The target is a GIY-YIG nuclease family protein from Rhizobium lentis.

Target sequence: MSGFVYMMSDKPRGVIYTGVTSDLQGRVWEHGNKIHKGFTEKYRAKNLVWFESHPNIVLAIQREKSLKRYLREWKIKLVEELNPIWMDLYERIDEIENVYRPHENTRQWSDYN

Starting nanobody (VHH), numbered sequentially along the chain: QVQLVESGGGLVQAGGSLRLSCAASGSNISFINMGWYRQAPGKQREVVATSIGRVIKAYADSVKGRFTISRDNDKNTVDLQMNNLKPEDTADYYCRAVHKDYNYEYYTYWGQGTQVTVSS

Here is the predicted structure of the unmutated complex.
């Protein structure tokens, strides 16, 4: 089952909420429609400004826990590497490939030449 | 090693057009973002236009409707068509590309810059 780690914000370099889900479109819709009480509803952080897809939800949960310990400036850097304009990505989720791929040992071929 | 090579800058009269080009040399790397920034004398570098993922194009408000970014993912090139140029567009223009490897590592590459001067 695929997983997504994502960040919501209210404006460029504004508040940042980090979350994880197996259904990115549904969860972001819920944030925008105030279905869940919490940070995004309190600070009106309704824009999807960054996300990362993972091959399974366990990897996504591990990543999300790590990102929640990031300094604010590190989260801003992550967003701006993908999305320097802080546009809302919600309507374009299917057009973005920001995937985690497991490490591959591609050096084996060059090591034996 | 990835190197970004810009071209197409120069002197142009207000109302004119220029096309900037950027290519990633010696690379078979897929970039999650390619785009253009600019820096005018005495100002901070700012994003002008960016191509997010495969097809998404985003623009700074100051250039919307005048500038068009286009990207060829097979050739790892990104171009900026600049129409209806204004003196305030005068700046050094820099190509930026971002690669994400398998271990969550992001690698950001910048070109050397190309000068655009728009005269009245």
């Amino acid at each position: 089952m695929s997983g997504f780690v994502y960040m919501m914000s209210d404006k460029p370099r504004g508040v940042i909420y980090t979350g994880v889900t197996s259904d990115l479109q549904g969860r972001v819709w819920e944030h925008g429609n105030k279905i869940h009480k919490g940070f995004t509803e309190k600070y009106r952080a309704k824009n999807l400004v960054w996300f990362e897809s993972h091959p399974n939800i366990v990897l996504a949960i591990q990543r999300e826990k790590s990102l929640k310990r990031y300094l604010r400036e590190w989260k801003i850097k992550l967003v701006e590497e993908l999305n320097p304009i802080w546009m809302d990505l919600y309507e374009r989720i299917d057009e973005i490939e920001n995937v985690y791929r497991p490490h591959e040992n591609t050096r084996q071929w060059s090591d034996y030449n | 090693q990835v190197q970004l090579v810009e071209s197409g800058g120069g002197l142009v009269q207000a109302g004119g057009s220029l096309r900037l080009s950027c290519a990633a040399s010696g690379s078979n790397i897929s970039f999650i973002n390619m785009g253009w920034y600019r820096q005018a004398p005495g100002k901070q570098r700012e994003v002008v236009a960016t191509s997010i993922g495969r097809v998404i194009k985003a623009y700074a408000d100051s250039v919307k409707g005048r500038f068009t970014i286009s990207r060829d993912n097979d050739k790892n090139t990104v171009d900026l068509q600049m129409n209806n140029l204004k003196p305030e567009d005068t700046a050094d223009y820099y190509c930026r590309a971002v690669h994400k490897d398998y271990n969550y590592e992001y690698y950001t590459y910048w070109g050397q810059g190309t000068q655009v001067t728009v005269s009245s």

Every structure and every judgment about binding here comes from computation, and none from experimental measurement.

The first mutant, p.Val55Leu, is predicted to impair binding, so the starting design remains the template. Binder Val55, in CDR2, rests against target Glu95. With leucine there, the nanobody can no longer be placed reliably on the target. Leucine is longer and branches farther from the backbone, which suggests that extra hydrophobic bulk fits poorly beside this acidic residue.

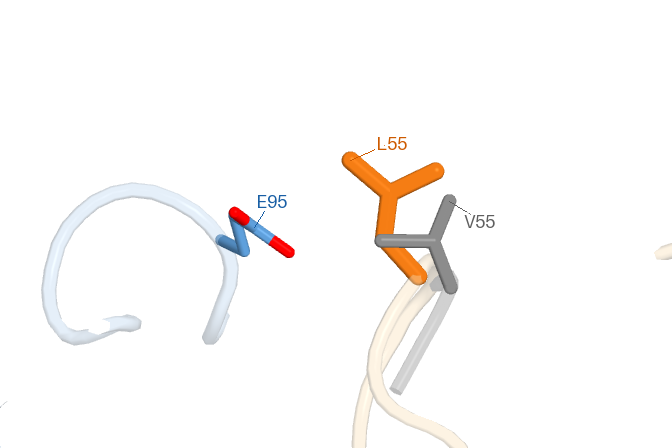
Close-up of p.Val55Leu, with the old side chain in gray, the new one in orange and target Glu95 in blue. Here and below, any dashes link polar atoms that lie close in one sampled model; the discussion ignores those that don't recur across predictions.

With p.Thr50Leu, predicted affinity is far lower, and the mutation is discarded. In the template, Thr50 of CDR2 lies against target Pro84 and Ile85, whereas the mutant has no dependable docking position. Leucine would suit those nonpolar neighbours chemically, so the likelier problem is a lack of room.

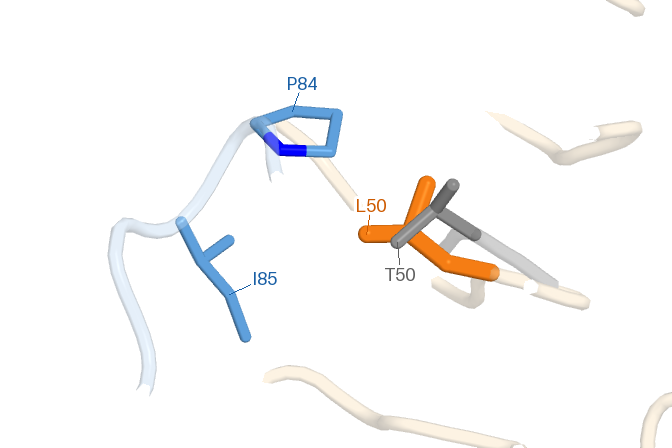
The p.Thr50Leu mutation beside target Pro84 and Ile85.

In CDR3, p.Lys100Tyr leaves predicted binding about the same, and the template stands. Binder Lys100 forms a salt bridge with target Glu52 and hydrogen bonds with target Asn98 and the Val99 backbone. Tyrosine replaces these with a hydrogen bond to Glu52, while binder Tyr106 gains hydrogen bonds to target Trp50 and Asn98. The positive charge appears dispensable, perhaps because the new bonds compensate.

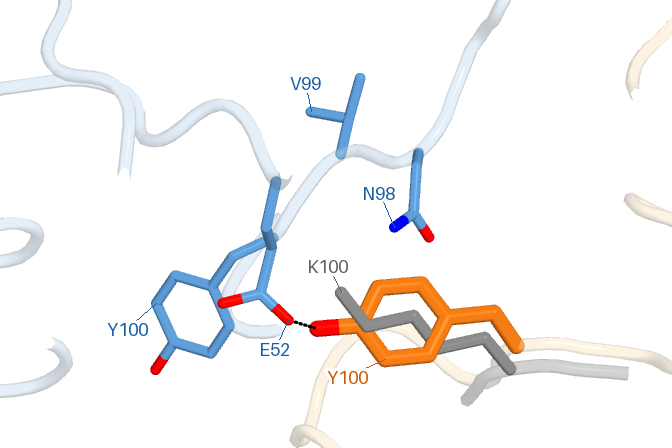
The p.Lys100Tyr mutation with target Glu52, Asn98, Val99 and Tyr100.

The modelled interface deteriorates sharply with p.Tyr102Gly, which is not kept. Binder Tyr102, in CDR3, only grazes target Tyr100, Arg101, His103 and Glu104, yet the mutant finds no convincing pose. Such light contacts do not explain so large a loss. Glycine allows many more backbone conformations than other residues, so it may loosen the loop.

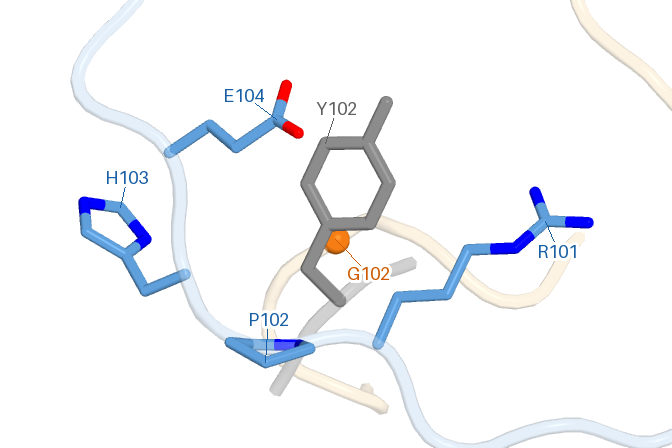
The p.Tyr102Gly mutant laid onto the template's pose, near target Arg101, Pro102, His103 and Glu104.

The mutant p.Lys100Leu is predicted to improve binding and becomes the template. The lysine's polar links to target Glu52, Asn98 and Val99 give way to leucine packing against target Tyr100, and the nanobody shifts. Binder Ile32 also meets that tyrosine, binder Tyr104 leaves it and gains a hydrogen bond to the backbone of target Ser53, and binder Tyr106 bonds to target Trp50. Leucine can cover an aromatic surface without the cost of stripping water from a charge, although the gain may owe as much to the altered pose.

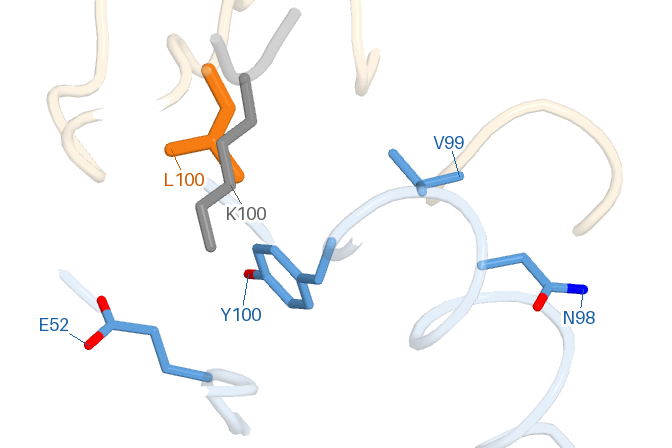
The p.Lys100Leu mutation among target Glu52, Asn98, Val99 and Tyr100.

Next, p.His99Tyr is superior by the score and is carried forward. Neither histidine nor tyrosine at this CDR3 position keeps a lasting contact with the target. Elsewhere, binder Ile32 loses its packing with target Tyr100, and binder Tyr106 its hydrogen bond to target Trp50. The contacts do not account for the gain; an effect on the loop's own shape is one possibility.

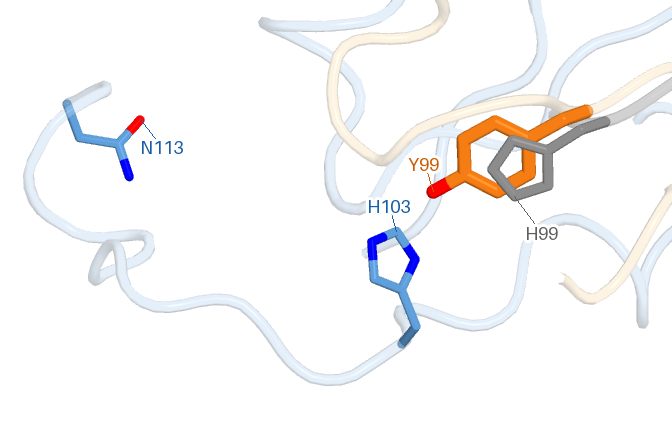
The p.His99Tyr mutation, shown with target His103 and Asn113.

The combination p.Asn33Ile/p.Gly53Leu/p.Val98Ala/p.Leu100Phe is predicted to be very harmful and is dropped. In the template, binder Asn33 hydrogen-bonds to the backbone of target Leu82, Gly53 brushes target Val99, Val98 sits against target Glu81, and Leu100 against target Tyr100. The mutant yields no trustworthy complex. It removes a polar group, shortens one side chain and enlarges others all at once, so the blame cannot be assigned to any single mutation.

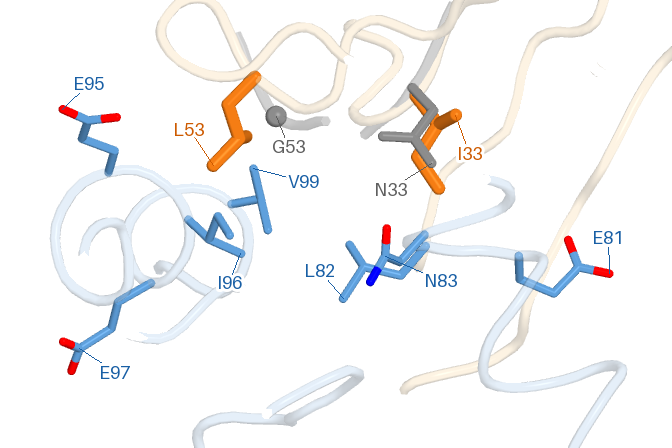
The p.Asn33Ile/p.Gly53Leu mutations laid onto the template's pose, with target residues including Leu82, Asn83, Ile96 and Val99.

Predicted affinity is higher with p.Lys57Thr, which joins the template. Binder Lys57, in CDR2, has no persistent partner, and threonine only just reaches target Met87. The clearer gains lie elsewhere: binder Ile32, Thr50 and Leu100 now pack against target Tyr100, Ile85 and Pro102, respectively. The benefit may therefore be indirect, with the short, branched threonine helping the nanobody settle.

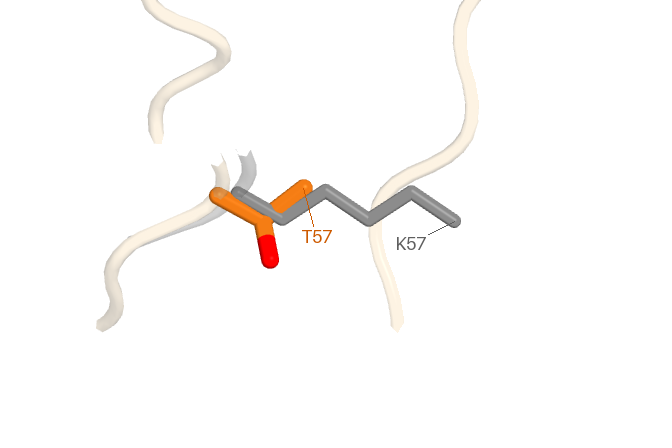
The p.Lys57Thr mutation, with no target residue near enough to draw.

The mutation p.Tyr102Phe is predicted to be harmless but brings no advantage, so it is not adopted. Either ring makes only glancing contact with target Pro102, and binder Thr50 loses its packing against target Ile85. The tyrosine's hydroxyl seems to contribute little at this position.

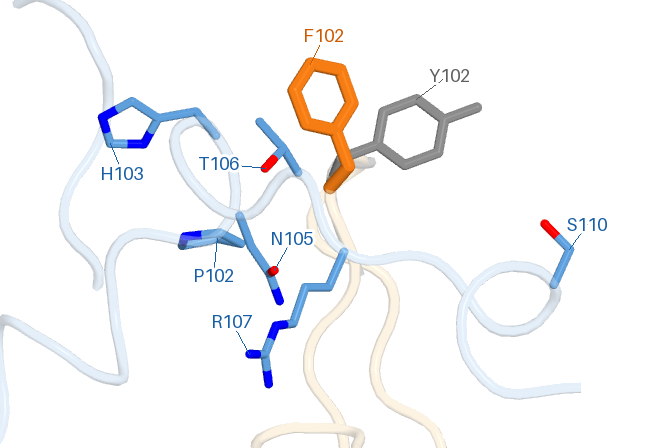
The p.Tyr102Phe mutation near target Pro102, His103, Asn105, Thr106, Arg107 and Ser110.

By the score, p.Val98His is far inferior, and the template keeps its valine. This CDR3 residue fits against target Glu81, and with histidine no reliable binding arrangement emerges. Histidine could in principle hydrogen-bond to a glutamate, but its ring is probably too large or too polar for the space that valine fills.

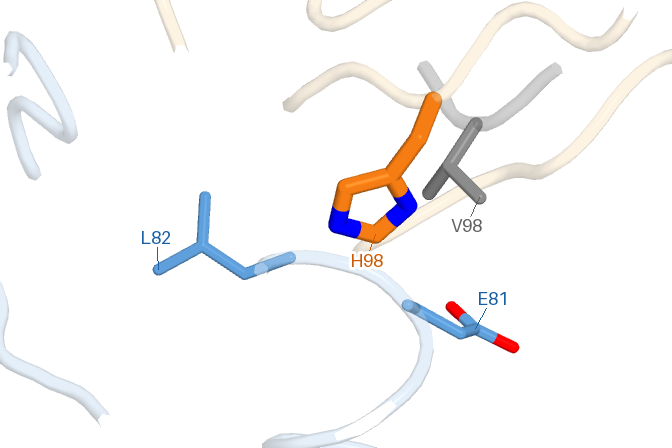
The p.Val98His mutation next to target Glu81 and Leu82.

With p.Ser30Asn/p.Asn33Met/p.Val55Ser/p.Ile56Val, the modelled interface improves, and the whole set enters the template. In CDR1, binder residue 30 loses a faint contact with target Val99, while Met33 trades the asparagine's hydrogen bond to the target Leu82 backbone for packing against Leu82 and Pro84.

In CDR2, where valine merely leaned on target Glu95, binder Ser55 hydrogen-bonds to it and also makes a backbone hydrogen bond with target Arg92. Binder Val56 retains contact with target Met87, Arg92 and Ile96 and adds Glu95. Binder Ala58 picks up target Met87 as binder Ile52 lets go of it. A hydroxyl beside a carboxylate and a methionine on a nonpolar patch are both plausible matches, but their individual contributions cannot be separated here.

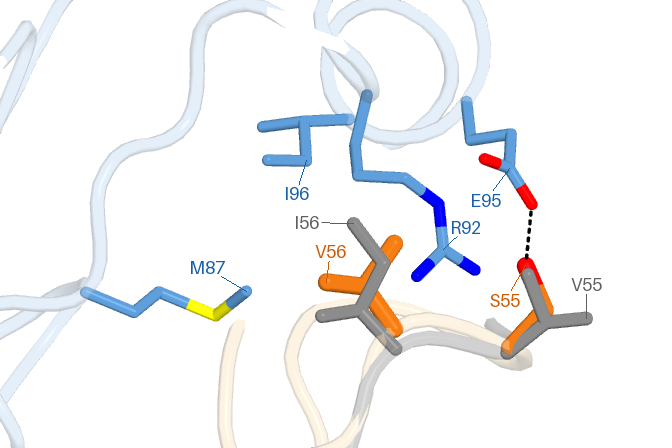
The p.Val55Ser/p.Ile56Val mutations with target Met87, Arg92, Glu95 and Ile96.

On this new template, p.Tyr102Phe again leaves predicted affinity essentially unchanged and is set aside. Binder Tyr102 now has no consistent contact with the target, whereas phenylalanine lies against target Arg107. Aromatic rings can pair favorably with arginine, but this added contact brings no evident benefit.

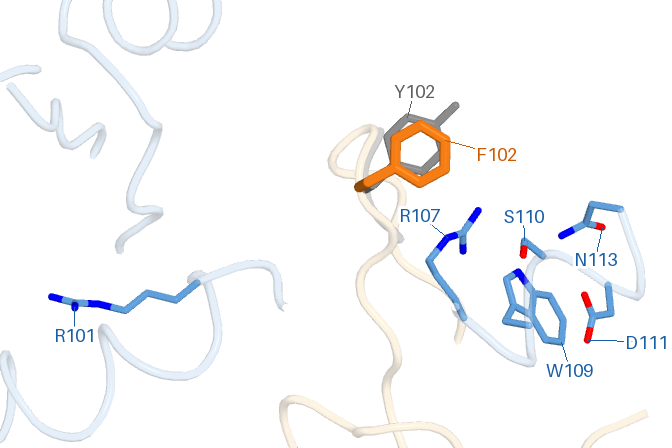
The p.Tyr102Phe mutation with target Arg101, Arg107, Trp109, Ser110, Asp111 and Asn113.

The mutant p.Tyr102Asp is about level with the template by the score and does not replace it. Like the tyrosine, aspartate holds no stable contact with the target. Since both an aromatic ring and a small acid are tolerated, the earlier loss with glycine more likely reflects backbone flexibility than a missing side-chain interaction, though the template has changed since then.

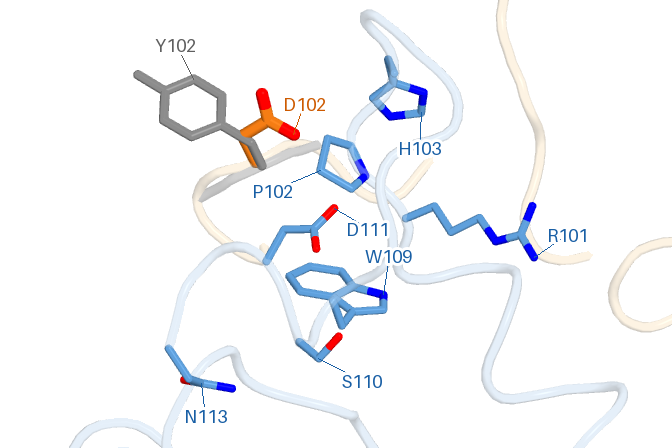
The p.Tyr102Asp mutation with target residues including Arg101, Pro102, His103 and Trp109.

Together, p.Met33Asn/p.Val56Ile/p.Tyr99Asp/p.Tyr102Asp are predicted to impair binding, and none is retained. Binder Asn33 recovers its hydrogen bond to the target Leu82 backbone but gives up methionine's packing with Leu82 and Pro84. Binder Ile56 touches the same residues as valine, Asp99 has no regular partner, and Asp102 skims target His103.

New contacts from binder Ile52 to target Met87 and from binder Tyr106 to target Trp50 do not make up the difference. The lost methionine packing may matter, as may the added negative charge near an acidic surface. Only p.Tyr102Asp has been tried alone, and it makes no appreciable difference.

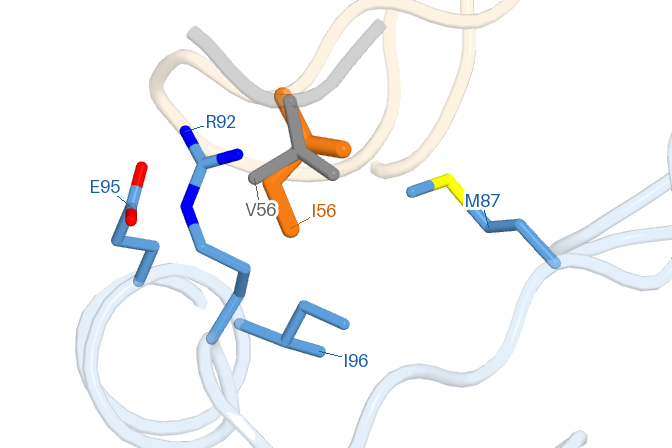
The p.Val56Ile mutation against target Met87, Arg92, Glu95 and Ile96.

For p.Tyr106Phe, predicted affinity is much lower, so the tyrosine stays. In the template, this CDR3 residue hydrogen-bonds to target Glu52 and packs against Glu52, Leu78 and Glu81. Phenylalanine keeps Leu78 and Glu81 but loses Glu52 altogether. Binder Met33 also parts from target Leu82, and binder Val98 from target Glu81. The hydroxyl thus appears to help seat the surrounding interface, in contrast to the expendable one on binder Tyr102.

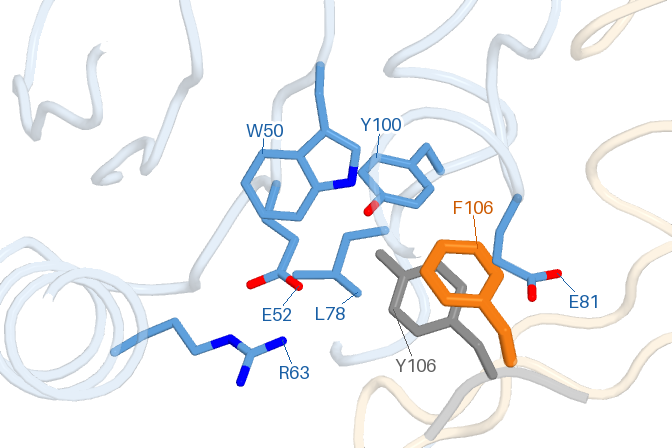
The p.Tyr106Phe mutation amid target Trp50, Glu52, Arg63, Leu78, Glu81 and Tyr100.

In CDR1, p.Ile32Arg is predicted to be harmful and is rejected. Arginine preserves isoleucine's contact with target Val99, reaches target Leu82, and hydrogen-bonds to the backbone of target Arg101 and Pro102. Binder Ile52 gains target Val99, and binder Arg96 adds packing and a backbone hydrogen bond with target Glu81.

Against these gains, binder Val98 and Leu100 separate from target Glu81 and Tyr100, respectively, and binder Tyr106 loses its hydrogen bond to target Glu52. The long side chain seems to disturb interactions worth more than those it creates.

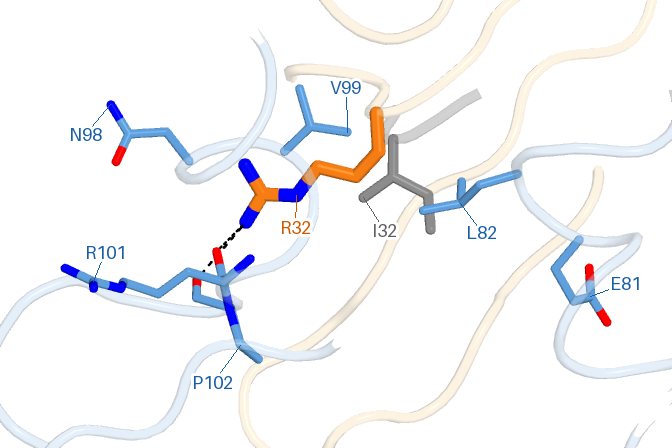
The p.Ile32Arg mutation with target Glu81, Leu82, Asn98, Val99, Arg101 and Pro102.

With p.Ile32Tyr/p.Thr50Leu/p.Gly53Leu/p.Tyr104Pro, the modelled interface deteriorates severely, and the template is unchanged. The nanobody docks differently: its residues 32 and 50 leave target Val99 and Pro84, and Leu53 lands on target Leu82, Asn83 and Ile96. Binder Tyr104 lies along target Glu52, Ser53 and His54 and bonds to the Ser53 backbone, but proline meets target Pro12 instead. Proline could distort CDR3, and p.Thr50Leu alone is predicted to be very harmful in the starting design, but neither can be singled out here.

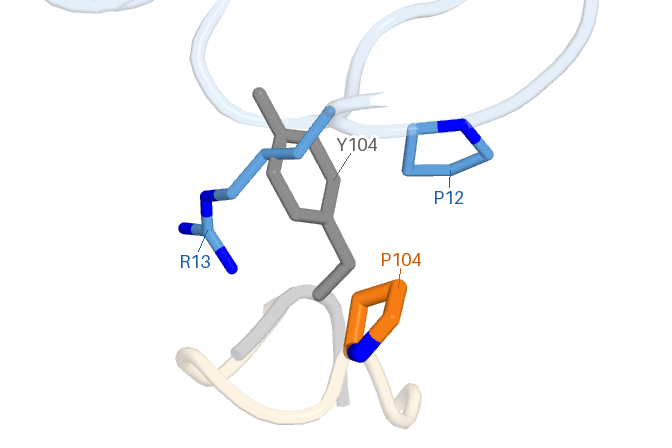
The p.Tyr104Pro mutation near target Pro12 and Arg13, with the template laid onto the new pose.

The charge reversal p.Arg96Asp is predicted to impair binding greatly and is not carried forward. Binder Arg96, in CDR3, forms a salt bridge with target Glu81 and a hydrogen bond to the backbone of target Glu80. Aspartate makes neither, probably being both too short and repelled by these acids. The pose moves, separating binder Val56 from target Glu95 and binder Val98 from target Glu81.

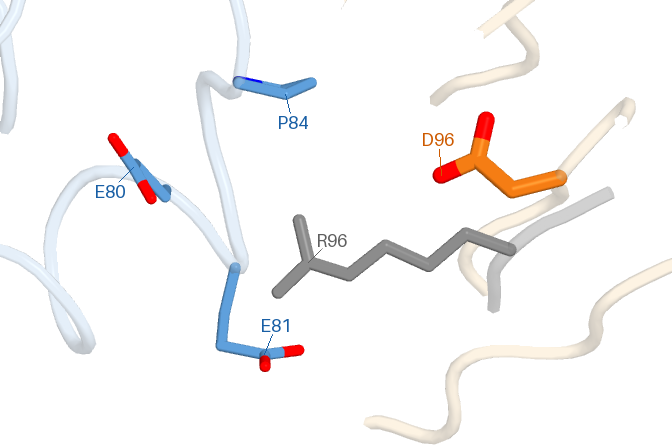
The p.Arg96Asp mutation beside target Glu80, Glu81 and Pro84.

The best design overall carries p.Ser30Asn/p.Asn33Met/p.Val55Ser/p.Ile56Val/p.Lys57Thr/p.His99Tyr/p.Lys100Leu. It is far superior to the starting nanobody by the score, and its interface is predicted with confidence.

Final sequence: QVQLVESGGGLVQAGGSLRLSCAASGSNINFIMMGWYRQAPGKQREVVATSIGRSVTAYADSVKGRFTISRDNDKNTVDLQMNNLKPEDTADYYCRAVYLDYNYEYYTYWGQGTQVTVSS

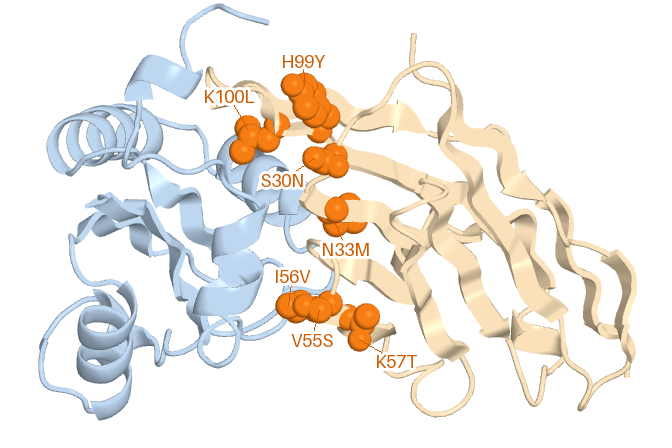
The whole final complex, with the target in pale blue, the binder in pale orange and the side chains that differ from the start as orange spheres.

Against this target, the predictions favor a CDR3 that answers the acidic residues precisely: a positively charged Arg96 at target Glu80 and Glu81, a compact Val98 against target Glu81, and Tyr106 with its hydroxyl available to target Glu52. Binder position 100 does best as leucine on target Tyr100, while binder Tyr104 covers the target strand from Glu52 to His54.

Across the target's Leu82, Pro84, Ile85, Met87 and Ile96, the models favor close, largely nonpolar packing from binder Met33, Thr50, Ile52, Val56 and Ala58, supported by framework Tyr37 and Val47. Binder Ile32 covers target Val99, and a small polar Ser55 meets target Arg92 and Glu95, although the gain from Met33, Ser55 and Val56 is seen only in combination.

The predictions argue against extra bulk at binder positions 50, 55 and 98, arginine at 32, an acid at 96, loss of the hydroxyl at 106, and glycine at the otherwise tolerant position 102.